The binder covers a surface made of a loop near the start of the target chain, parts of several helices and the loops beside them. The target is a DUF413 domain-containing protein from Alteromonadales, and the binder is a 92-residue minibinder. All structures and binding outcomes here are computed predictions, not measurements.

Target sequence: MPLVHGFIFENKFYDDTHFPHGFGKTGDFTIAEAEILTDIGRRLHMLEQEVCTPTNEVEKQFSQMCKEQSEGQTRIELLWQKYRRLTVYKPFHNLNGGRAA

Starting binder: SMEEALEILDRAERGEESLDMEMSRFLQAFYNFAEENREKYGDEIIKYYIALNRVEVEAERKARREGISEEELRREIVRRFRELIEEFFRRQ

Here is the predicted structure of the unmutated complex.
Amino acid sequence: MPLVHGFIFENKFYDDTHFPHGFGKTGDFTIAEAEILTDIGRRLHMLEQEVCTPTNEVEKQFSQMCKEQSEGQTRIELLWQKYRRLTVYKPFHNLNGGRAA
Amino acid sequence: SMEEALEILDRAERGEESLDMEMSRFLQAFYNFAEENREKYGDEIIKYYIALNRVEVEAERKARREGISEEELRREIVRRFRELIEEFFRRQ
């Protein structure tokens, strides 16, 4: 099984909740970023959740970034952090019960 | 192979595709070479793969801060990639 930028290819990764038309259709990701995220996003998520063991130095560095909550150093690490920022929503007012509706 | 990676870098220098796509293809090709030759070069070639990634990220951040054109960014990245590749093989 070939590695994609050092990460094991699992199944294709989709997020129908935040990107119902795919990662490349919203202007948030370049074509290359969308392809990479589709190919390895599931593996990146598994590494972040610690439900699999890193198999090489590239995956180990990614996992260390997640554990330390440090700034990404590679394009893959920054791509995943960008995806997480776009999909993890924690509005300050909603958390404090400030919703008007 | 390294020949594939260098050919991609030559095309990147000429600007035949978007910089982002060209860098993605180059880094994948370099990683493939590194994996195929892991026994020969050991961990050192993986350190260079990570260094190539870091160079690209740092150059992009600098360009964003300073308003550097995509053309100037392209030249800087290609130059630094060639320097790292030459350094790696010189040390072998």

Each step makes one or more substitutions in the template, the best binder so far, and is compared with it.

## Position 56

What does Glu56Lys do to the starting binder?

It is predicted to weaken binding greatly and is dropped. Glu56, in the binder's third helix, packs against the target's Arg75 and forms a salt bridge with it. The variant has no reliable modelled pose, plausibly because lysine replaces that attraction with repulsion.

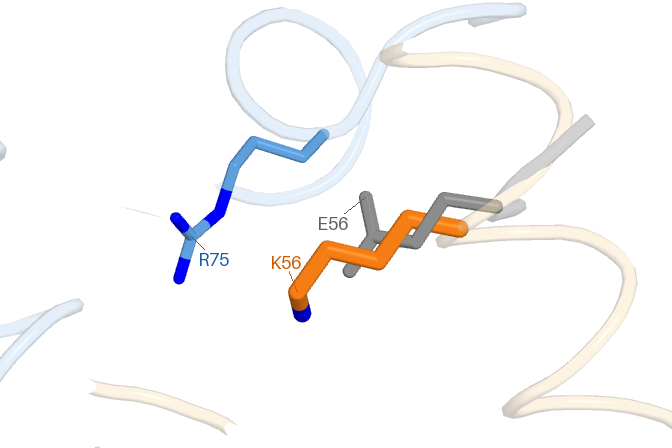
Glu56Lys beside the target's Arg75, with the old side chain in gray, the new one in orange and the target in blue. Here and below, any dashes link polar atoms that lie close in one sampled model; some don't hold up in repeat predictions, and the text doesn't count them.

## Positions 20 and 61

How does Asp20Ile/Arg61Tyr fare?

The pair is predicted to be very harmful and is discarded. Asp20, in the binder's second helix, hydrogen-bonds to the target's Thr30 and pairs with its Arg75, while the binder's Arg61 pairs with the target's Glu71. Neutral replacements cannot keep these salt bridges, and no dependable pose emerges. Either substitution could be responsible.

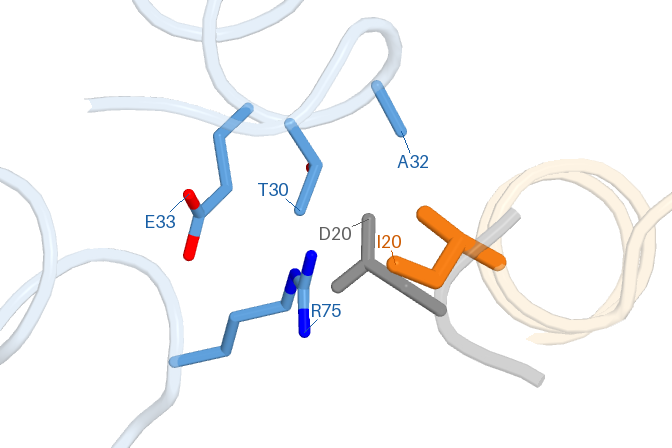
Asp20Ile with the target's Thr30, Ala32, Glu33 and Arg75.

## Positions 47 and 49

What follows from Lys47Gln/Tyr49Phe in the third helix?

This is a better predicted binder and becomes the template. Phe49 gives up tyrosine's hydrogen bond to the backbone of the target's His5, but packs on that residue as well as on its Val58. Gln47 grazes the target's Glu57, where lysine had no lasting contact. The binder's Ser24 and Arg54 gain hydrogen bonds to the target's His5 and Gln61, respectively. The hydroxyl appears dispensable, though neither substitution can take sole credit.

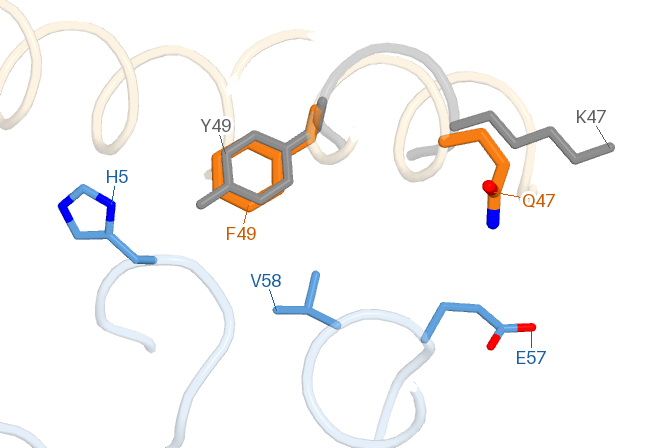
Tyr49Phe and Lys47Gln near the target's His5, Glu57 and Val58.

## Position 31

What is the effect of Tyr31Leu in the second helix?

Predicted binding weakens sharply, so tyrosine stays. Its ring lies against the target's Leu3 and Gly6. Leucine reaches Leu3 and His5 but not Gly6, and the binder's Ser24 loses its backbone hydrogen bond to His5. A broad, flat ring probably fits this loop better than a branched chain.

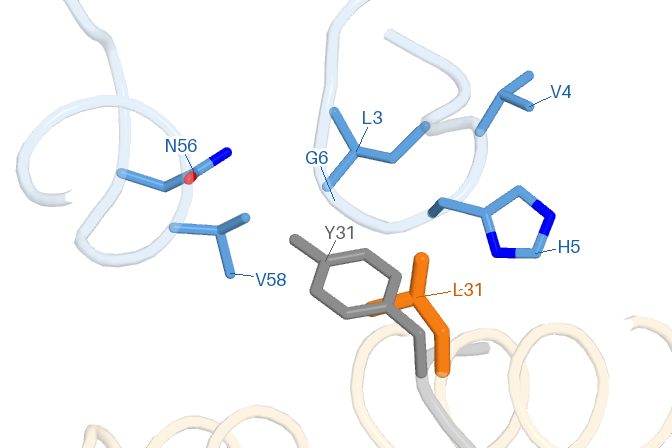
Tyr31Leu among target residues including Leu3, His5 and Gly6.

## Position 57

How does the third helix respond to Val57Phe?

The result is a much poorer predicted binder, and it is set aside. Valine rests on the target's Thr74 and Leu78, whereas phenylalanine trades Thr74 for Arg75. The binder's Asp20 gains a hydrogen bond, but those from its Ser24 to the target's His5 and its Arg54 to the target's Gln61 disappear. The bulky ring may push the helices out of place.

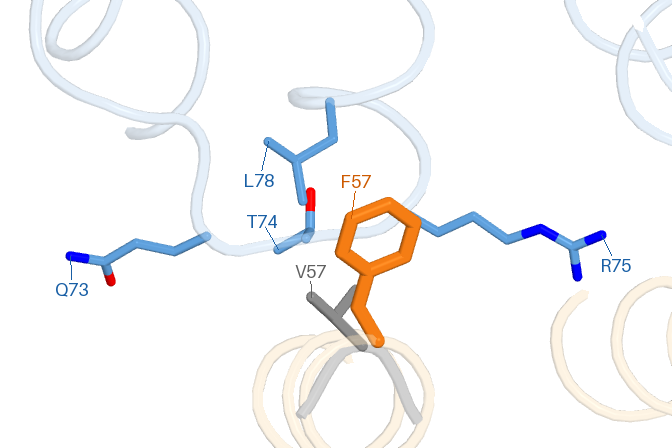
Val57Phe with the target's Gln73, Thr74, Arg75 and Leu78.

## Positions 48 and 61

What comes of Tyr48Arg/Arg61Lys?

The pair is predicted to be helpful, and both substitutions enter the template. Lys61 keeps the salt bridge to the target's Glu71, and neither residue at binder position 48 makes lasting contact with the target. The binder's Ile50 gains packing on the target's Glu57. These small differences do not clearly explain the gain or show which substitution supplies it.

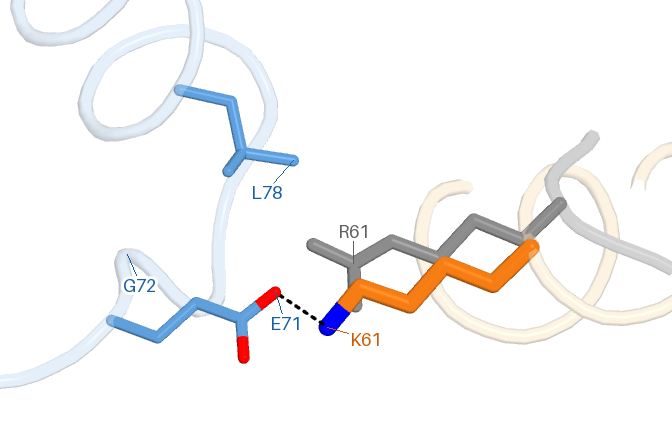
Arg61Lys near the target's Glu71, Gly72 and Leu78.

## Positions 56 and 57

How does Glu56Asp/Val57Asp compare with the template?

It is predicted to bind far more weakly and is not kept. In the template, Glu56 pairs with the target's Arg75, and Val57 nestles against the target's Gln73, Thr74, Arg75 and Leu78. The variant cannot be placed with confidence. Asp56 may be too short for the salt bridge, or Asp57 may bury a charge where a nonpolar group sat.

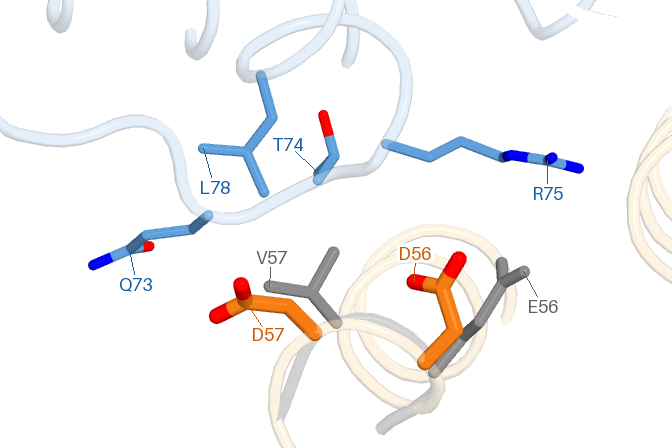
Val57Asp and Glu56Asp, overlaid on the template's pose, with the target's Gln73, Thr74, Arg75 and Leu78.

## Position 50

What does Ile50Leu change?

It is predicted to strengthen binding and is carried forward. Isoleucine packs on the target's Glu57 and Val58, while leucine packs on Val58 and Gln61. The binder's Val57 loses touch with the target's Arg75. The two side chains are the same size, so the gain probably comes from shape, with leucine branching farther from the backbone.

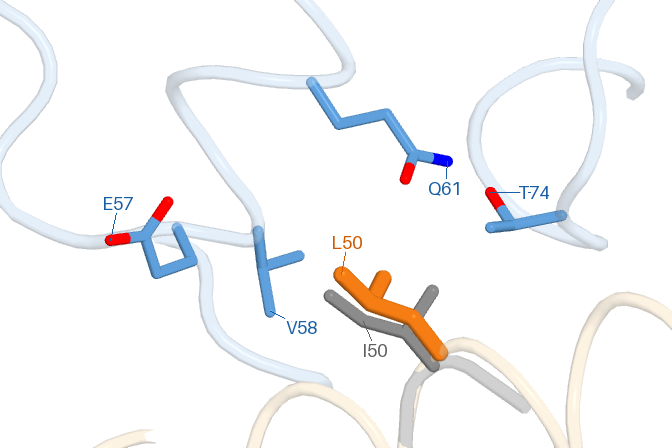
Ile50Leu beside the target's Glu57, Val58, Gln61 and Thr74.

## Position 24

What happens with Ser24Thr in the second helix?

It is predicted to be harmless but brings no clear gain, so serine remains. Threonine keeps the backbone hydrogen bond to the target's His5, adds packing on the target's Ala32 and Ile36, and hydrogen-bonds to its Arg75. There seems to be room for a methyl group, but extra contacts need not improve predicted binding.

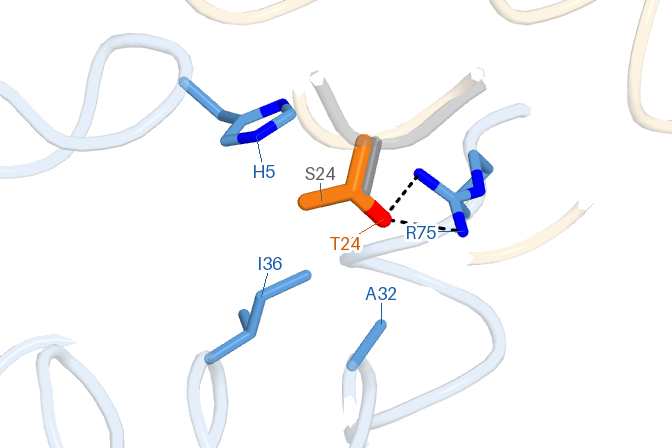
Ser24Thr with the target's His5, Ala32, Ile36 and Arg75.

## Positions 54 and 57

Where does Arg54Leu/Val57Trp lead?

It yields a far poorer predicted binder, leaving the template unchanged. Arg54 lies against the target's Gln73, and Val57 against its Thr74 and Leu78. The variant has no trustworthy pose. Crowding by tryptophan would agree with the phenylalanine result, but losing the arginine may also matter.

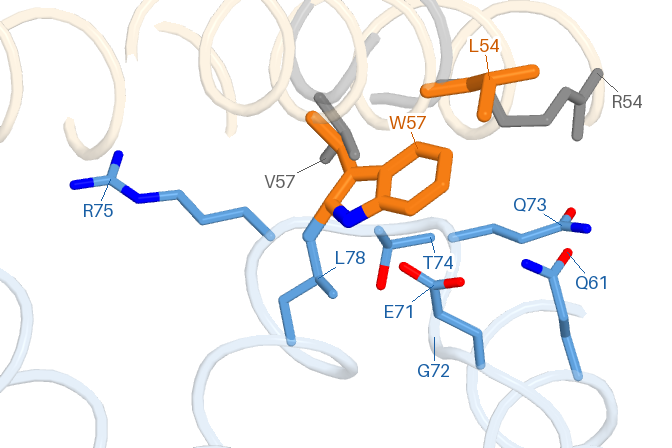
Val57Trp and Arg54Leu among target residues including Gln73, Thr74, Arg75 and Leu78.

## Positions 50 and 53

What is the outcome of Leu50Val/Asn53Asp?

The combination is predicted to be very harmful and is dropped. Valine only brushes the target's Val58 and Gln61, on which leucine packs. Asp53 keeps asparagine's contact with the target's Thr74 and adds packing and a hydrogen bond to its Arg75. Despite other new hydrogen bonds, the binder's Ser24 and Gln28 lose contacts with the target's His5. Looser packing may be the cause, but this step cannot separate the substitutions.

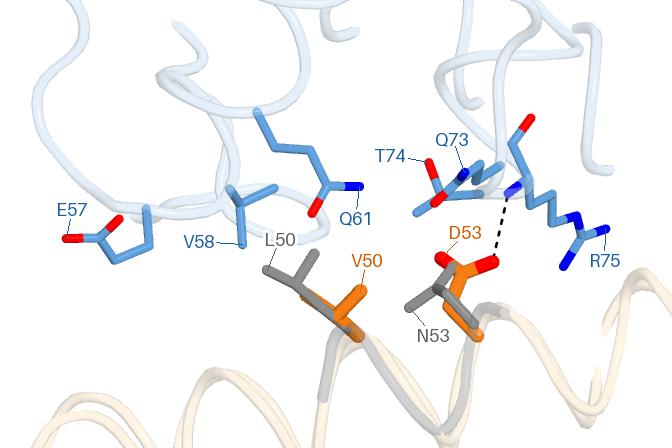
Leu50Val and Asn53Asp near the target's Val58, Gln61, Thr74 and Arg75.

## Positions 24 and 50

How does Ser24Asp/Leu50Ile turn out?

Predicted binding falls steeply, and neither substitution is kept. Asp24 retains the backbone hydrogen bond to the target's His5, bonds to it further, and packs on the target's Ala32 and Ile36. Ile50 holds the target's Val58 but loses Gln61. Returning to isoleucine undoes an earlier gain, and a charge beside nonpolar residues may add to the cost.

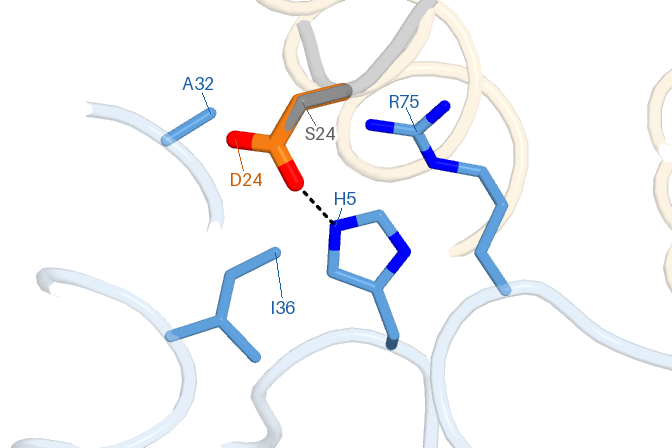
Ser24Asp with the target's His5, Ala32, Ile36 and Arg75.

## Position 60

What does Glu60Val do in the third helix?

It gives a better predicted binder, which becomes the template. Glutamate only skims the target's Arg75, and valine makes no lasting target contact. The binder's Glu56 stops packing on Arg75 but keeps its salt bridge. The contacts do not explain the improvement.

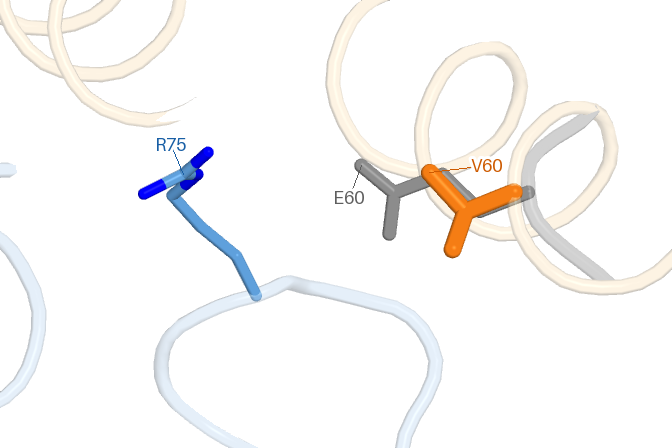
Glu60Val near the target's Arg75.

## Position 50 again

What is the effect of Leu50Val alone?

It is predicted to weaken binding greatly, so leucine stays. Packing on the target's Val58 and Gln61 dwindles to glancing contact, and the binder's Leu27 loses the target's Arg75, although its Arg54 gains a hydrogen bond to the target's Gln73. Valine seems too short here, which could by itself account for the earlier Leu50Val/Asn53Asp result.

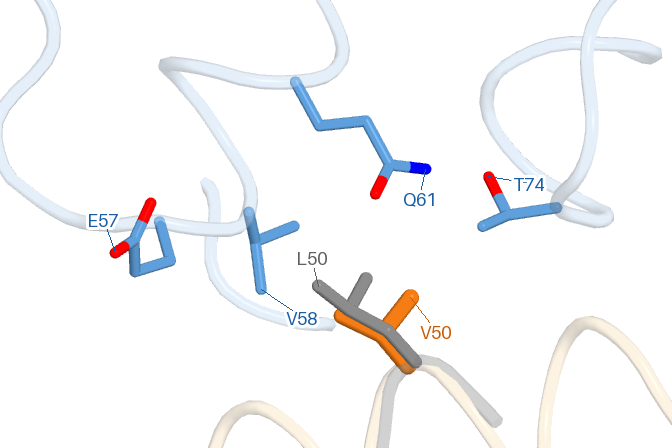
Leu50Val beside the target's Glu57, Val58, Gln61 and Thr74.

## Position 31 again

How does Tyr31Lys fare?

This variant is a much poorer predicted binder and is discarded. Tyrosine covers the target's Leu3, His5 and Gly6, whereas with lysine no reliable pose is found. Both a nonpolar and a charged replacement have now fared badly, suggesting that the ring itself matters.

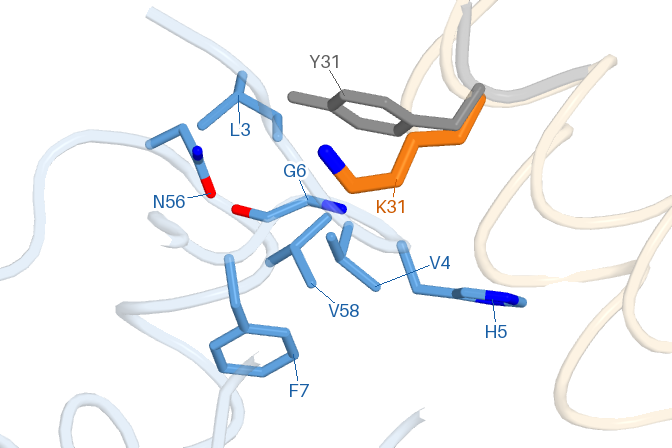
Tyr31Lys, overlaid on the template's pose, with target residues including Leu3, His5 and Gly6.

## Position 28

What follows from Gln28Asp in the second helix?

It is predicted to be harmful, and glutamine is retained. Gln28 hydrogen-bonds to the backbone of the target's Leu3 and His5, while aspartate keeps only the bond to His5. The binder's Ser24, Tyr31 and Glu35 also lose contacts with this loop. Aspartate is shorter and lacks an amide donor, which probably loosens the hold.

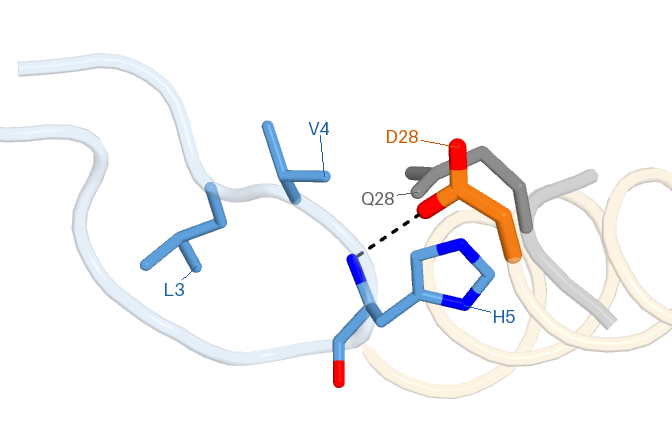
Gln28Asp with the target's Leu3, Val4 and His5.

## The resulting design

The best design overall carries Lys47Gln/Tyr48Arg/Tyr49Phe/Ile50Leu/Glu60Val/Arg61Lys. It is a far better predicted binder than the starting design, with a confidently modelled interface.

Final binder: SMEEALEILDRAERGEESLDMEMSRFLQAFYNFAEENREKYGDEIIQRFLALNRVEVEAVKKARREGISEEELRREIVRRFRELIEEFFRRQ

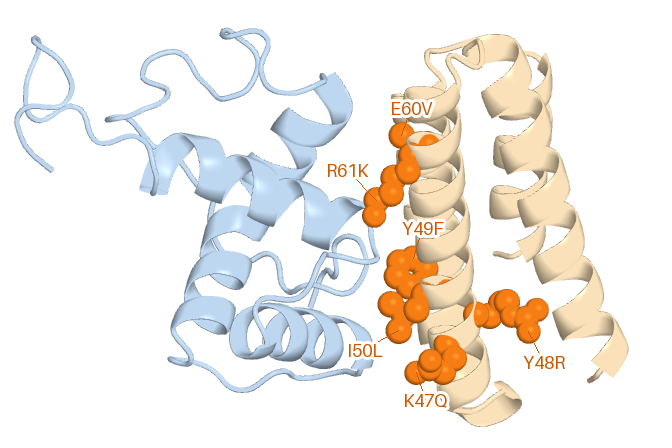
The whole final complex, with the target in pale blue, the binder in pale orange and the side chains that differ from the start as orange spheres.

## What this target wants

Along the target's loop from Leu3 to Gly6, the predictions favor an aromatic ring at binder position 31, glutamine at 28 to bond with the backbone, and serine or threonine at 24. Phenylalanine at 49 suits the target's His5 and Val58, though it was tested only alongside another substitution.

For nonpolar packing, they favor leucine at binder position 50, against the target's Val58 and Gln61, and compact valine at 57, against its Thr74 and Leu78. They also favor keeping charges paired: the binder's Glu56 and Asp20 with the target's Arg75, and a basic residue at 61 with its Glu71. The evidence is most direct for Glu56. Valine is preferred to glutamate at 60, for unclear reasons.

The predictions argue against reversing the charge at binder position 56, replacing the ring at 31 with leucine or lysine, putting aspartate at 28, or using valine or isoleucine at 50. They also disfavor bulk at 57 and, less certainly, charge there. Additional contacts alone are no guarantee of stronger predicted binding.